# Mutations at the interface between a minibinder and an ester cyclase

The target was an ester cyclase from Rhodobacterales.

Target sequence: MTDKEIDMTQAAIDVVKQFYETVFQTGDVSATEHFMAEDFLDHAPWPGHPATREGFRSGTEEMRAAFPDLAIRPLTVFEEDGKVAAVVRISGTHHGEFLGERPTGRGFEVDGVDILRVEDGKLREHWGVIDSDQMLAQLRLAPSV

Starting minibinder sequence: MKEKIKELIKRYKGGDEEEFLEELMKLVKNPQELLLVVKVMTKAGIDEEVIHKALIEYIKINE

This is the structural model for those sequences.
Amino acid sequence: MTDKEIDMTQAAIDVVKQFYETVFQTGDVSATEHFMAEDFLDHAPWPGHPATREGFRSGTEEMRAAFPDLAIRPLTVFEEDGKVAAVVRISGTHHGEFLGERPTGRGFEVDGVDILRVEDGKLREHWGVIDSDQMLAQLRLAPSV
Amino acid sequence: MKEKIKELIKRYKGGDEEEFLEELMKLVKNPQELLLVVKVMTKAGIDEEVIHKALIEYIKINE
């Protein structure tokens, strides 16, 4: 691994970590315009939101309305070929309307997977999945029949 | 599927990582199955680096 490749690896990991910190730990959702490329493509968009940078922002805002303390924390991070893979922990407390249910005050904490393509210091693509069944179980929200 | 993943992990431990990832990707068809693979590999004590490589390999094949 060359010195240039080591620098690019660390830079990509740092971008992803700072993205999680800024958007989800601090809750500065407007920072998506700083971190994400204009042509950002979300392969796993928030339900009901476009697969765009703007859709990521609007979906995150909707989730934070339901879970004002919504946090996504990377547990492990690995970079290969411009993609940053992370096992993440997602948590929140049900303090706003979610899936038509009034706030219950219950919390959730589940794991998920994120993969982010980083190019030229910007997030370009996202793939991911969270344990939504476990999330609903912890919130004691039944799936609709 | 969970049993197939467990059998593959059992065969892999101490073996050829490239062959393991190749066989694993034949089993995983969607993101929900990918999450299951991560959970099973984690519980089985598979190294984090191998788990992350499986995630990246999934994306490469399904691009």

All structures and binding outcomes described here were computed, and none was measured.

## The binder's helices and C-terminus

The first mutant combined P to L at position 31, in binder helix 3, with H to V at position 52, in helix 4. P31 had rested against target V129, while H52 had hydrogen-bonded to target T76 and touched T76, V77 and F78. Predicted binding was stronger, and this mutant became the parent, the design on which further mutations were made. L31 still met target V129, V52 lay against target T76, F78, A85 and A86, and binder E48 now supplied a hydrogen bond to T76. A compact nonpolar residue may have suited these largely hydrophobic strands better than histidine, but neither mutation could be credited alone.

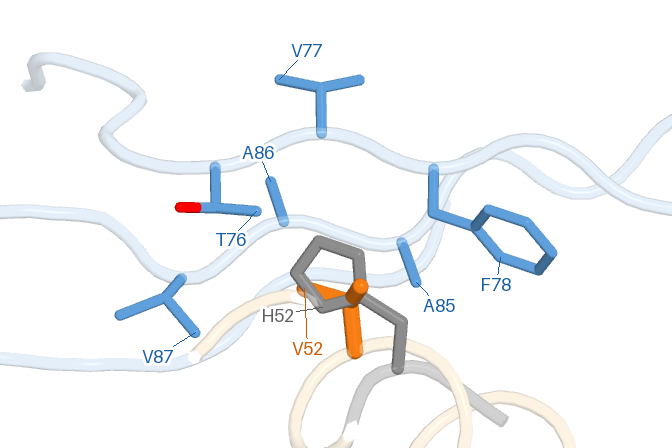
H to V at binder position 52, with the old side chain in gray, the new one in orange, and target T76, V77, F78, A85, A86 and V87 in blue. The close-ups each come from a single predicted structure, whose polar contacts are dashed; the text follows the consensus of the predictions, so the two can differ.

Next came E to L at position 63, in the binder's C-terminal loop, where the glutamate had formed a salt bridge with target K83. Predicted binding improved, and L63 was carried forward. The leucine contacted target K83, I115 and W127, and the binder shifted so that its L31 reached target W127 and G128 and its Q32 reached V129. Covering this hydrophobic patch was probably worth more than a salt bridge at the end of the chain.

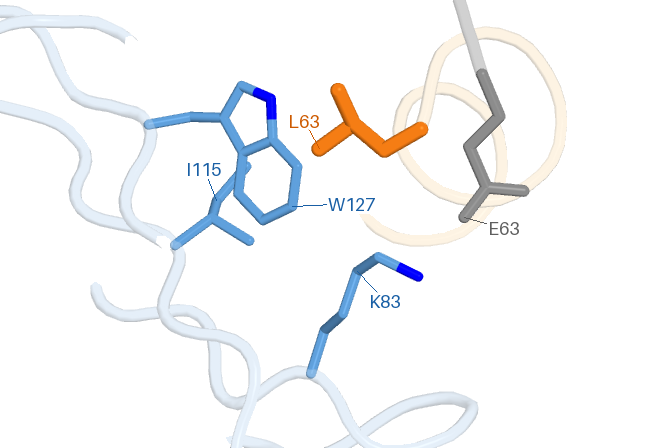
E to L at binder position 63, beside target K83, I115 and W127.

L to K at position 63 then replaced the leucine lying against target K83, I115 and W127. Predicted binding was far weaker, so the parent was kept. The lysine found no stable partner, binder L31 lost target W127 and G128, and binder Q32 lost V129, although some contacts formed elsewhere. A positive charge was likely a poor match for a nonpolar patch bordered by the target's own lysine.

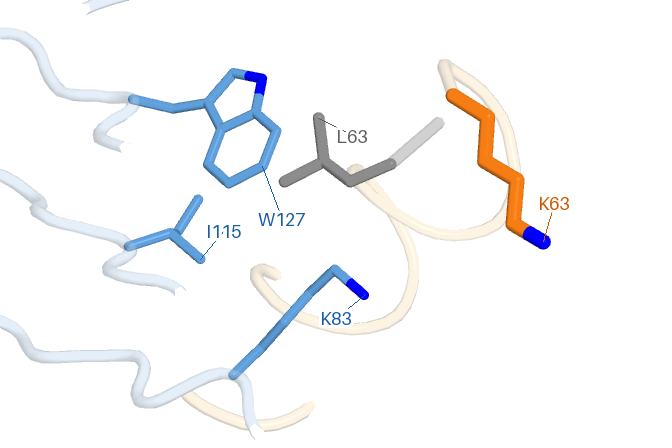
L to K at binder position 63, with target K83, I115 and W127.

Another mutant paired L to Q at position 31 with L to W at position 63. L31 had touched target W127, G128 and V129, and L63 had touched target K83, I115 and W127. The pair was expected to hurt binding greatly and was not kept. In a shifted pose, Q31 hydrogen-bonded to the backbone of target H43 and G128 and stayed against W127, while W63 met target H43 and W127. Giving up nonpolar contact with target V129 and I115 may have outweighed the new hydrogen bonds, though either mutation could have been responsible.

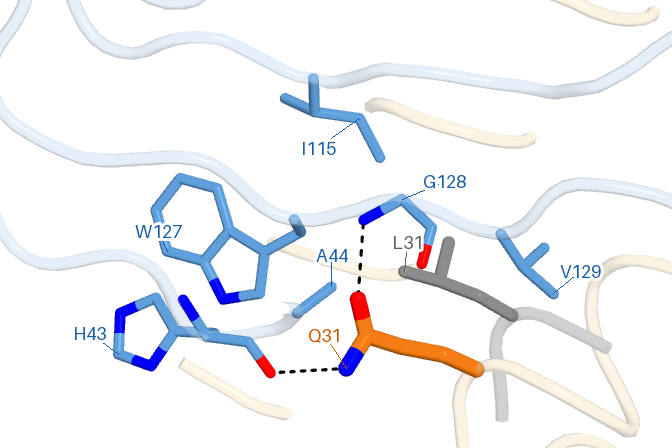
L to Q at binder position 31, near target H43, A44, I115, W127, G128 and V129.

V to H at position 52 was combined with L to Q at position 63. In the parent, V52 had contacted target F78, and L63 had covered the patch around target I115 and W127. Predicted binding was sharply reduced, and the parent stood. The binder moved, with H52 regaining its hydrogen bond to target T76 as binder E48 lost its own, and Q63 only grazed target K83. A polar residue at position 63 plausibly covered the patch poorly, but its share of the loss could not be separated from that of the histidine.

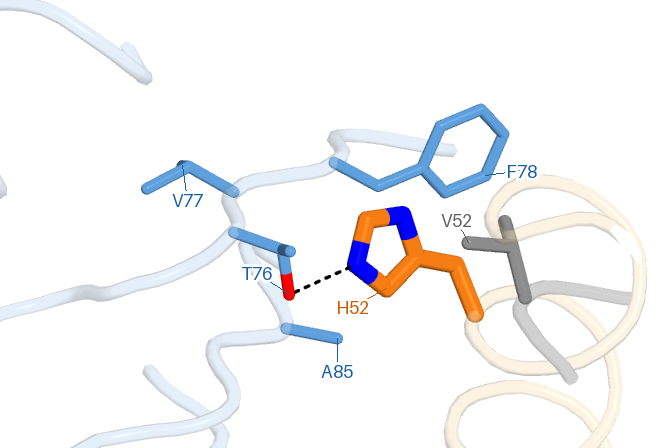
V to H at binder position 52, alongside target T76, V77, F78 and A85.

## The hydrophobic face of the target's strands

L to M at position 55 altered a helix 4 residue that had leaned on target F78. This mutation was expected to help binding, and the mutant became the new parent. M55 kept the F78 contact and extended to target V87 and V113. The flexible, unbranched methionine may have fitted this nonpolar surface more comfortably than leucine did, although the added contacts were not necessarily the cause.

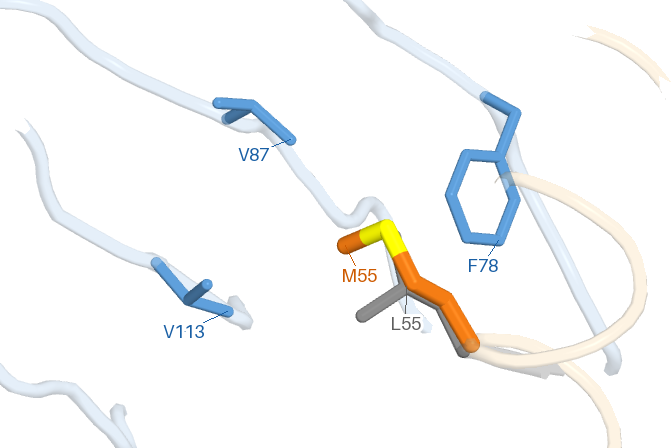
L to M at binder position 55, with target F78, V87 and V113.

In helix 3, L to F at position 31 enlarged the side chain that had lain along target W127, G128 and V129. Much weaker binding was predicted, and leucine was retained. The phenylalanine kept all of these partners and added target I115, so the contacts did not explain the result. One possibility was that a rigid aromatic ring fitted poorly so close to the target's strand.

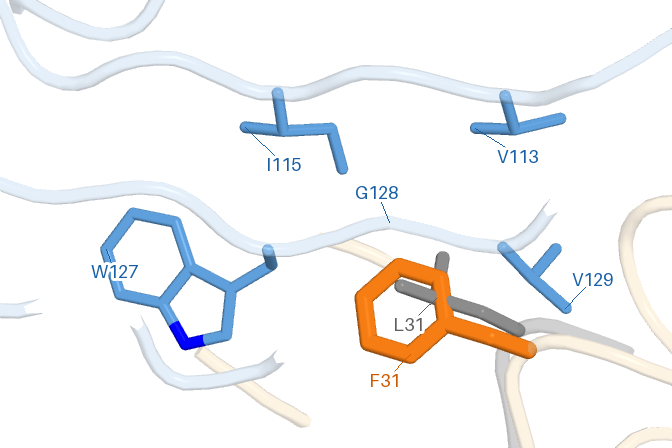
L to F at binder position 31, among target V113, I115, W127, G128 and V129.

The next mutant carried V to L at position 52 and K to Y at position 60, both in helix 4. V52 had sat against target F78, whereas K60 had only brushed target E80. Predicted binding fell steeply, and neither mutation was kept. L52 touched target T76 as well as F78, and Y60 made no lasting contact with the target. The longer side chain at position 52 may have been hard to accommodate, but this mutant alone could not assign the loss.

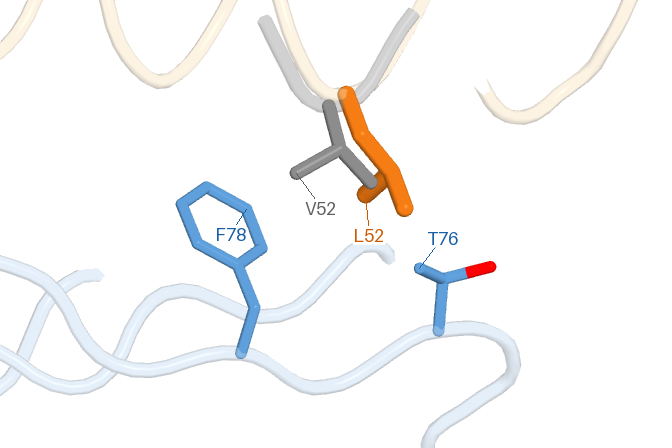
V to L at binder position 52, next to target T76 and F78.

L to M at position 35 was tested together with I to V at position 59. From helix 3, L35 had spanned target D111, G112, V113, V129 and D131, and from helix 4, I59 had bridged target F78 and I115. The mutant was predicted to bind far more weakly and was set aside. M35 gained target I130 but left D111 and G112, V59 exchanged target F78 for K83, and binder V38 lost target V87. Both mutations preserved hydrophobicity, which suggested that shape mattered at one or both sites.

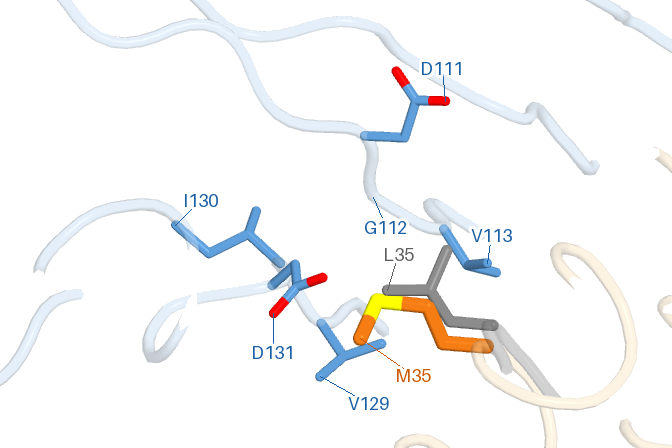
L to M at binder position 35, with target D111, G112, V113, V129, I130 and D131.

V to I at position 52 and I to A at position 59 changed residues that had both touched target F78, with I59 also reaching target I115. Together they greatly reduced predicted binding, leaving the parent in place. I52 met target T76 and F78, A59 kept only target I115, and binder M55 lost target F78 while gaining A85 and A86. More bulk at one site and less at the other may have disturbed the packing around F78, although the two effects were not separated.

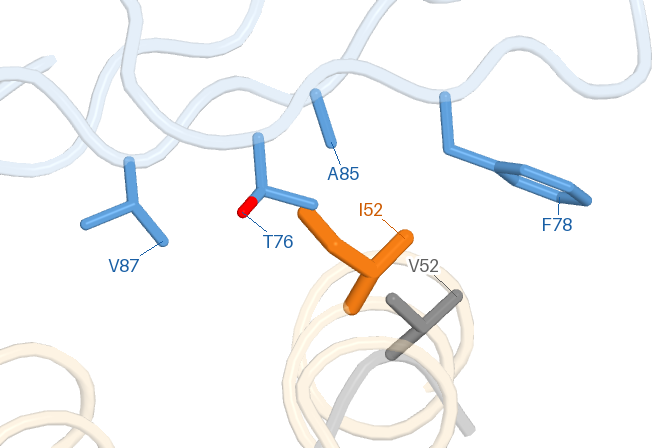
V to I at binder position 52, near target T76, F78, A85 and V87.

M to V at position 55 was joined by L to G at position 63. M55 had contacted target F78, V87 and V113, and L63 had contacted target K83, I115 and W127. Predicted binding was much weaker, and the pair was dropped. V55 lay against target A85, V113 and I115, while G63 scarcely reached target K83. Binder I59 lost target F78, and binder K60 gained a salt bridge with target E80. Glycine had no side chain to cover the hydrophobic patch, a likely cost, though the valine may also have contributed.

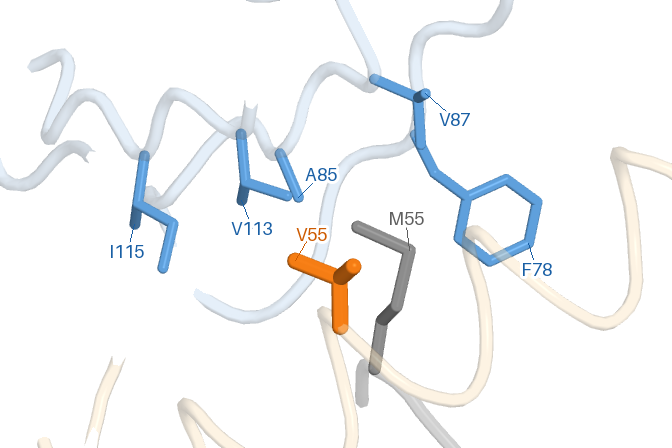
M to V at binder position 55, with target F78, A85, V87, V113 and I115.

A single mutation, M to I at position 55, again replaced the methionine that had reached target F78, V87 and V113. Predicted binding was essentially unchanged, and M55 stayed. I55 touched only target F78, while binder L35 lost target V113 and binder I59 lost F78. Methionine's wider reach therefore seemed dispensable, and the contacts did not explain why isoleucine matched it when leucine had not.

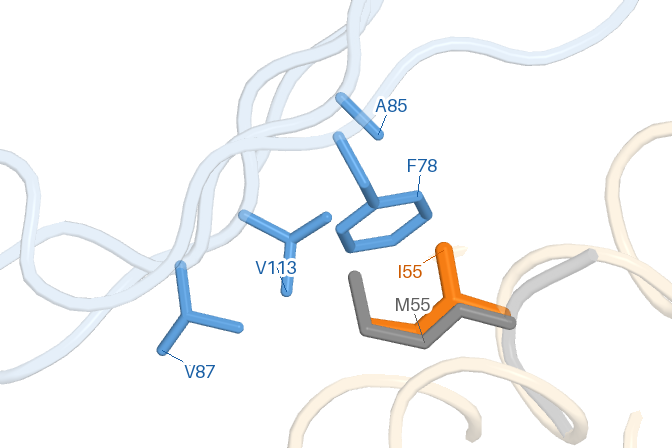
M to I at binder position 55, beside target F78, A85, V87 and V113.

## The margins near target E80, T76 and D131

I to V at position 56 shortened a helix 4 side chain that had rested on target F78 and E80. The mutation made little difference to predicted binding and was not carried forward. V56 kept both partners, suggesting that the extra carbon of isoleucine added little here.

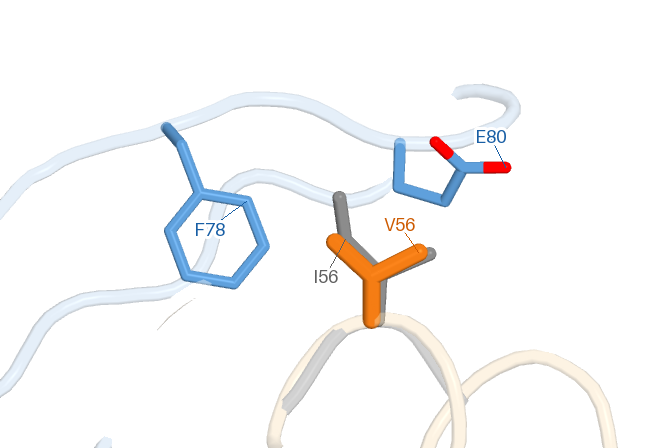
I to V at binder position 56, with target F78 and E80.

E to M at position 48 replaced the helix 4 glutamate that had touched target T76 and hydrogen-bonded to it. A large drop in binding was predicted, so E48 remained. The methionine still lay against T76, but the hydrogen bond was gone. The threonine hydroxyl probably favored a good acceptor such as a carboxylate, for which nonpolar contact was a poor substitute.

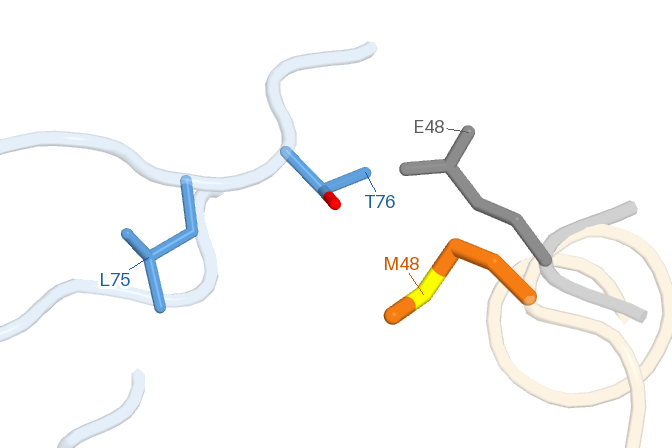
E to M at binder position 48, near target L75 and T76.

L to R at position 35 put a charge in place of the leucine that had nestled among target D111, G112, V113, V129 and D131. This was expected to hurt binding severely, and the parent was retained. The mutant could not be placed reliably on the target, so its contacts were unknown. Despite the nearby aspartates, a long charged side chain may have been unable to replace leucine against the target's valines and glycine.

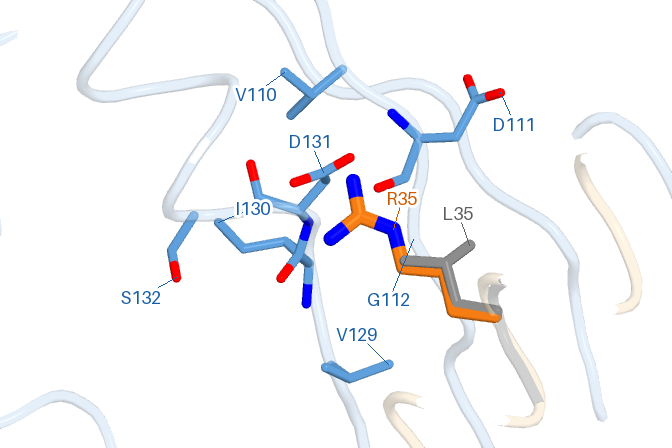
L to R at binder position 35, superimposed on the parent's pose, with target V110, D111, G112, V129, I130, D131 and S132.

V to L at position 52 was also made on its own, replacing the valine that had touched target F78. Predicted binding was far weaker, and valine was kept. L52 contacted target T76 and F78, and binder V38 lost its contact with target V87. This mutation was thus enough to cause a large predicted loss without any change at position 60. The site probably favored a compact side chain, with extra length disturbing how the helices sat on the strands.

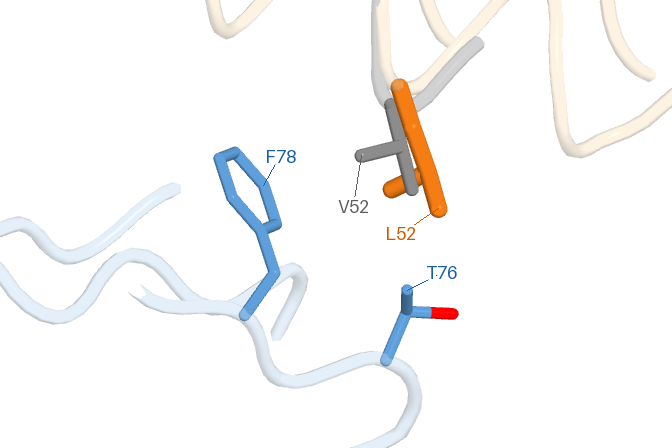
V to L at binder position 52, shown with target T76 and F78.

## The interface as a whole

The best design carried P to L at position 31, H to V at position 52, L to M at position 55 and E to L at position 63. Its predicted binding was far stronger than that of the starting design, and its interface was modelled with confidence.

Final minibinder sequence: MKEKIKELIKRYKGGDEEEFLEELMKLVKNLQELLLVVKVMTKAGIDEEVIVKAMIEYIKINL

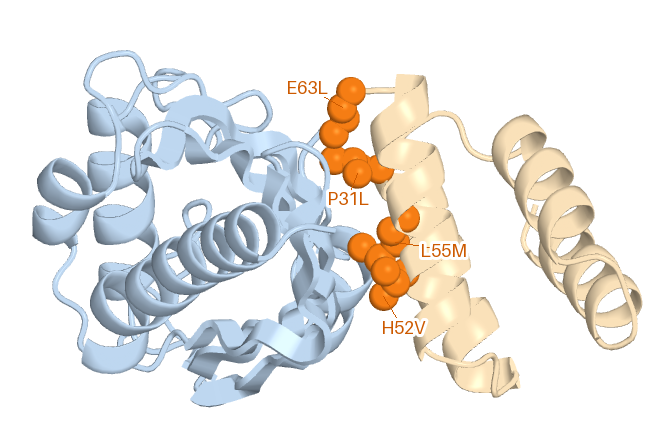
The final complex, with the target in pale blue, the binder in pale orange and the side chains that differ from the start as orange spheres.

The predictions favored a binder that laid moderately sized nonpolar side chains across the target's strands. In helix 3, these were L31 against target W127, G128 and V129, and L35 against target G112, V113 and V129. In helix 4, V52, M55, I56 and I59 gathered around target F78, with a compact valine preferred at position 52, methionine or isoleucine at 55, and isoleucine or valine at 56. At the C-terminus, leucine at position 63 covered target I115 and W127. Polar contacts flanked this core: binder E48 hydrogen-bonded to target T76, and binder K39, which was never varied, formed a salt bridge with target D131.

The predictions disfavored a charged residue at binder position 63, arginine at 35, phenylalanine at 31, leucine at 52 and methionine in place of the hydrogen-bonding glutamate at 48. Smaller residues at position 59, methionine at 35, glutamine at 31, and tryptophan, glutamine or glycine at 63 also appeared in mutants with much weaker predicted binding, but only alongside other mutations, so the case against each was less certain. Overall, the predictions appeared to favor side chains of matching shape and polarity over those that simply touched more of the target.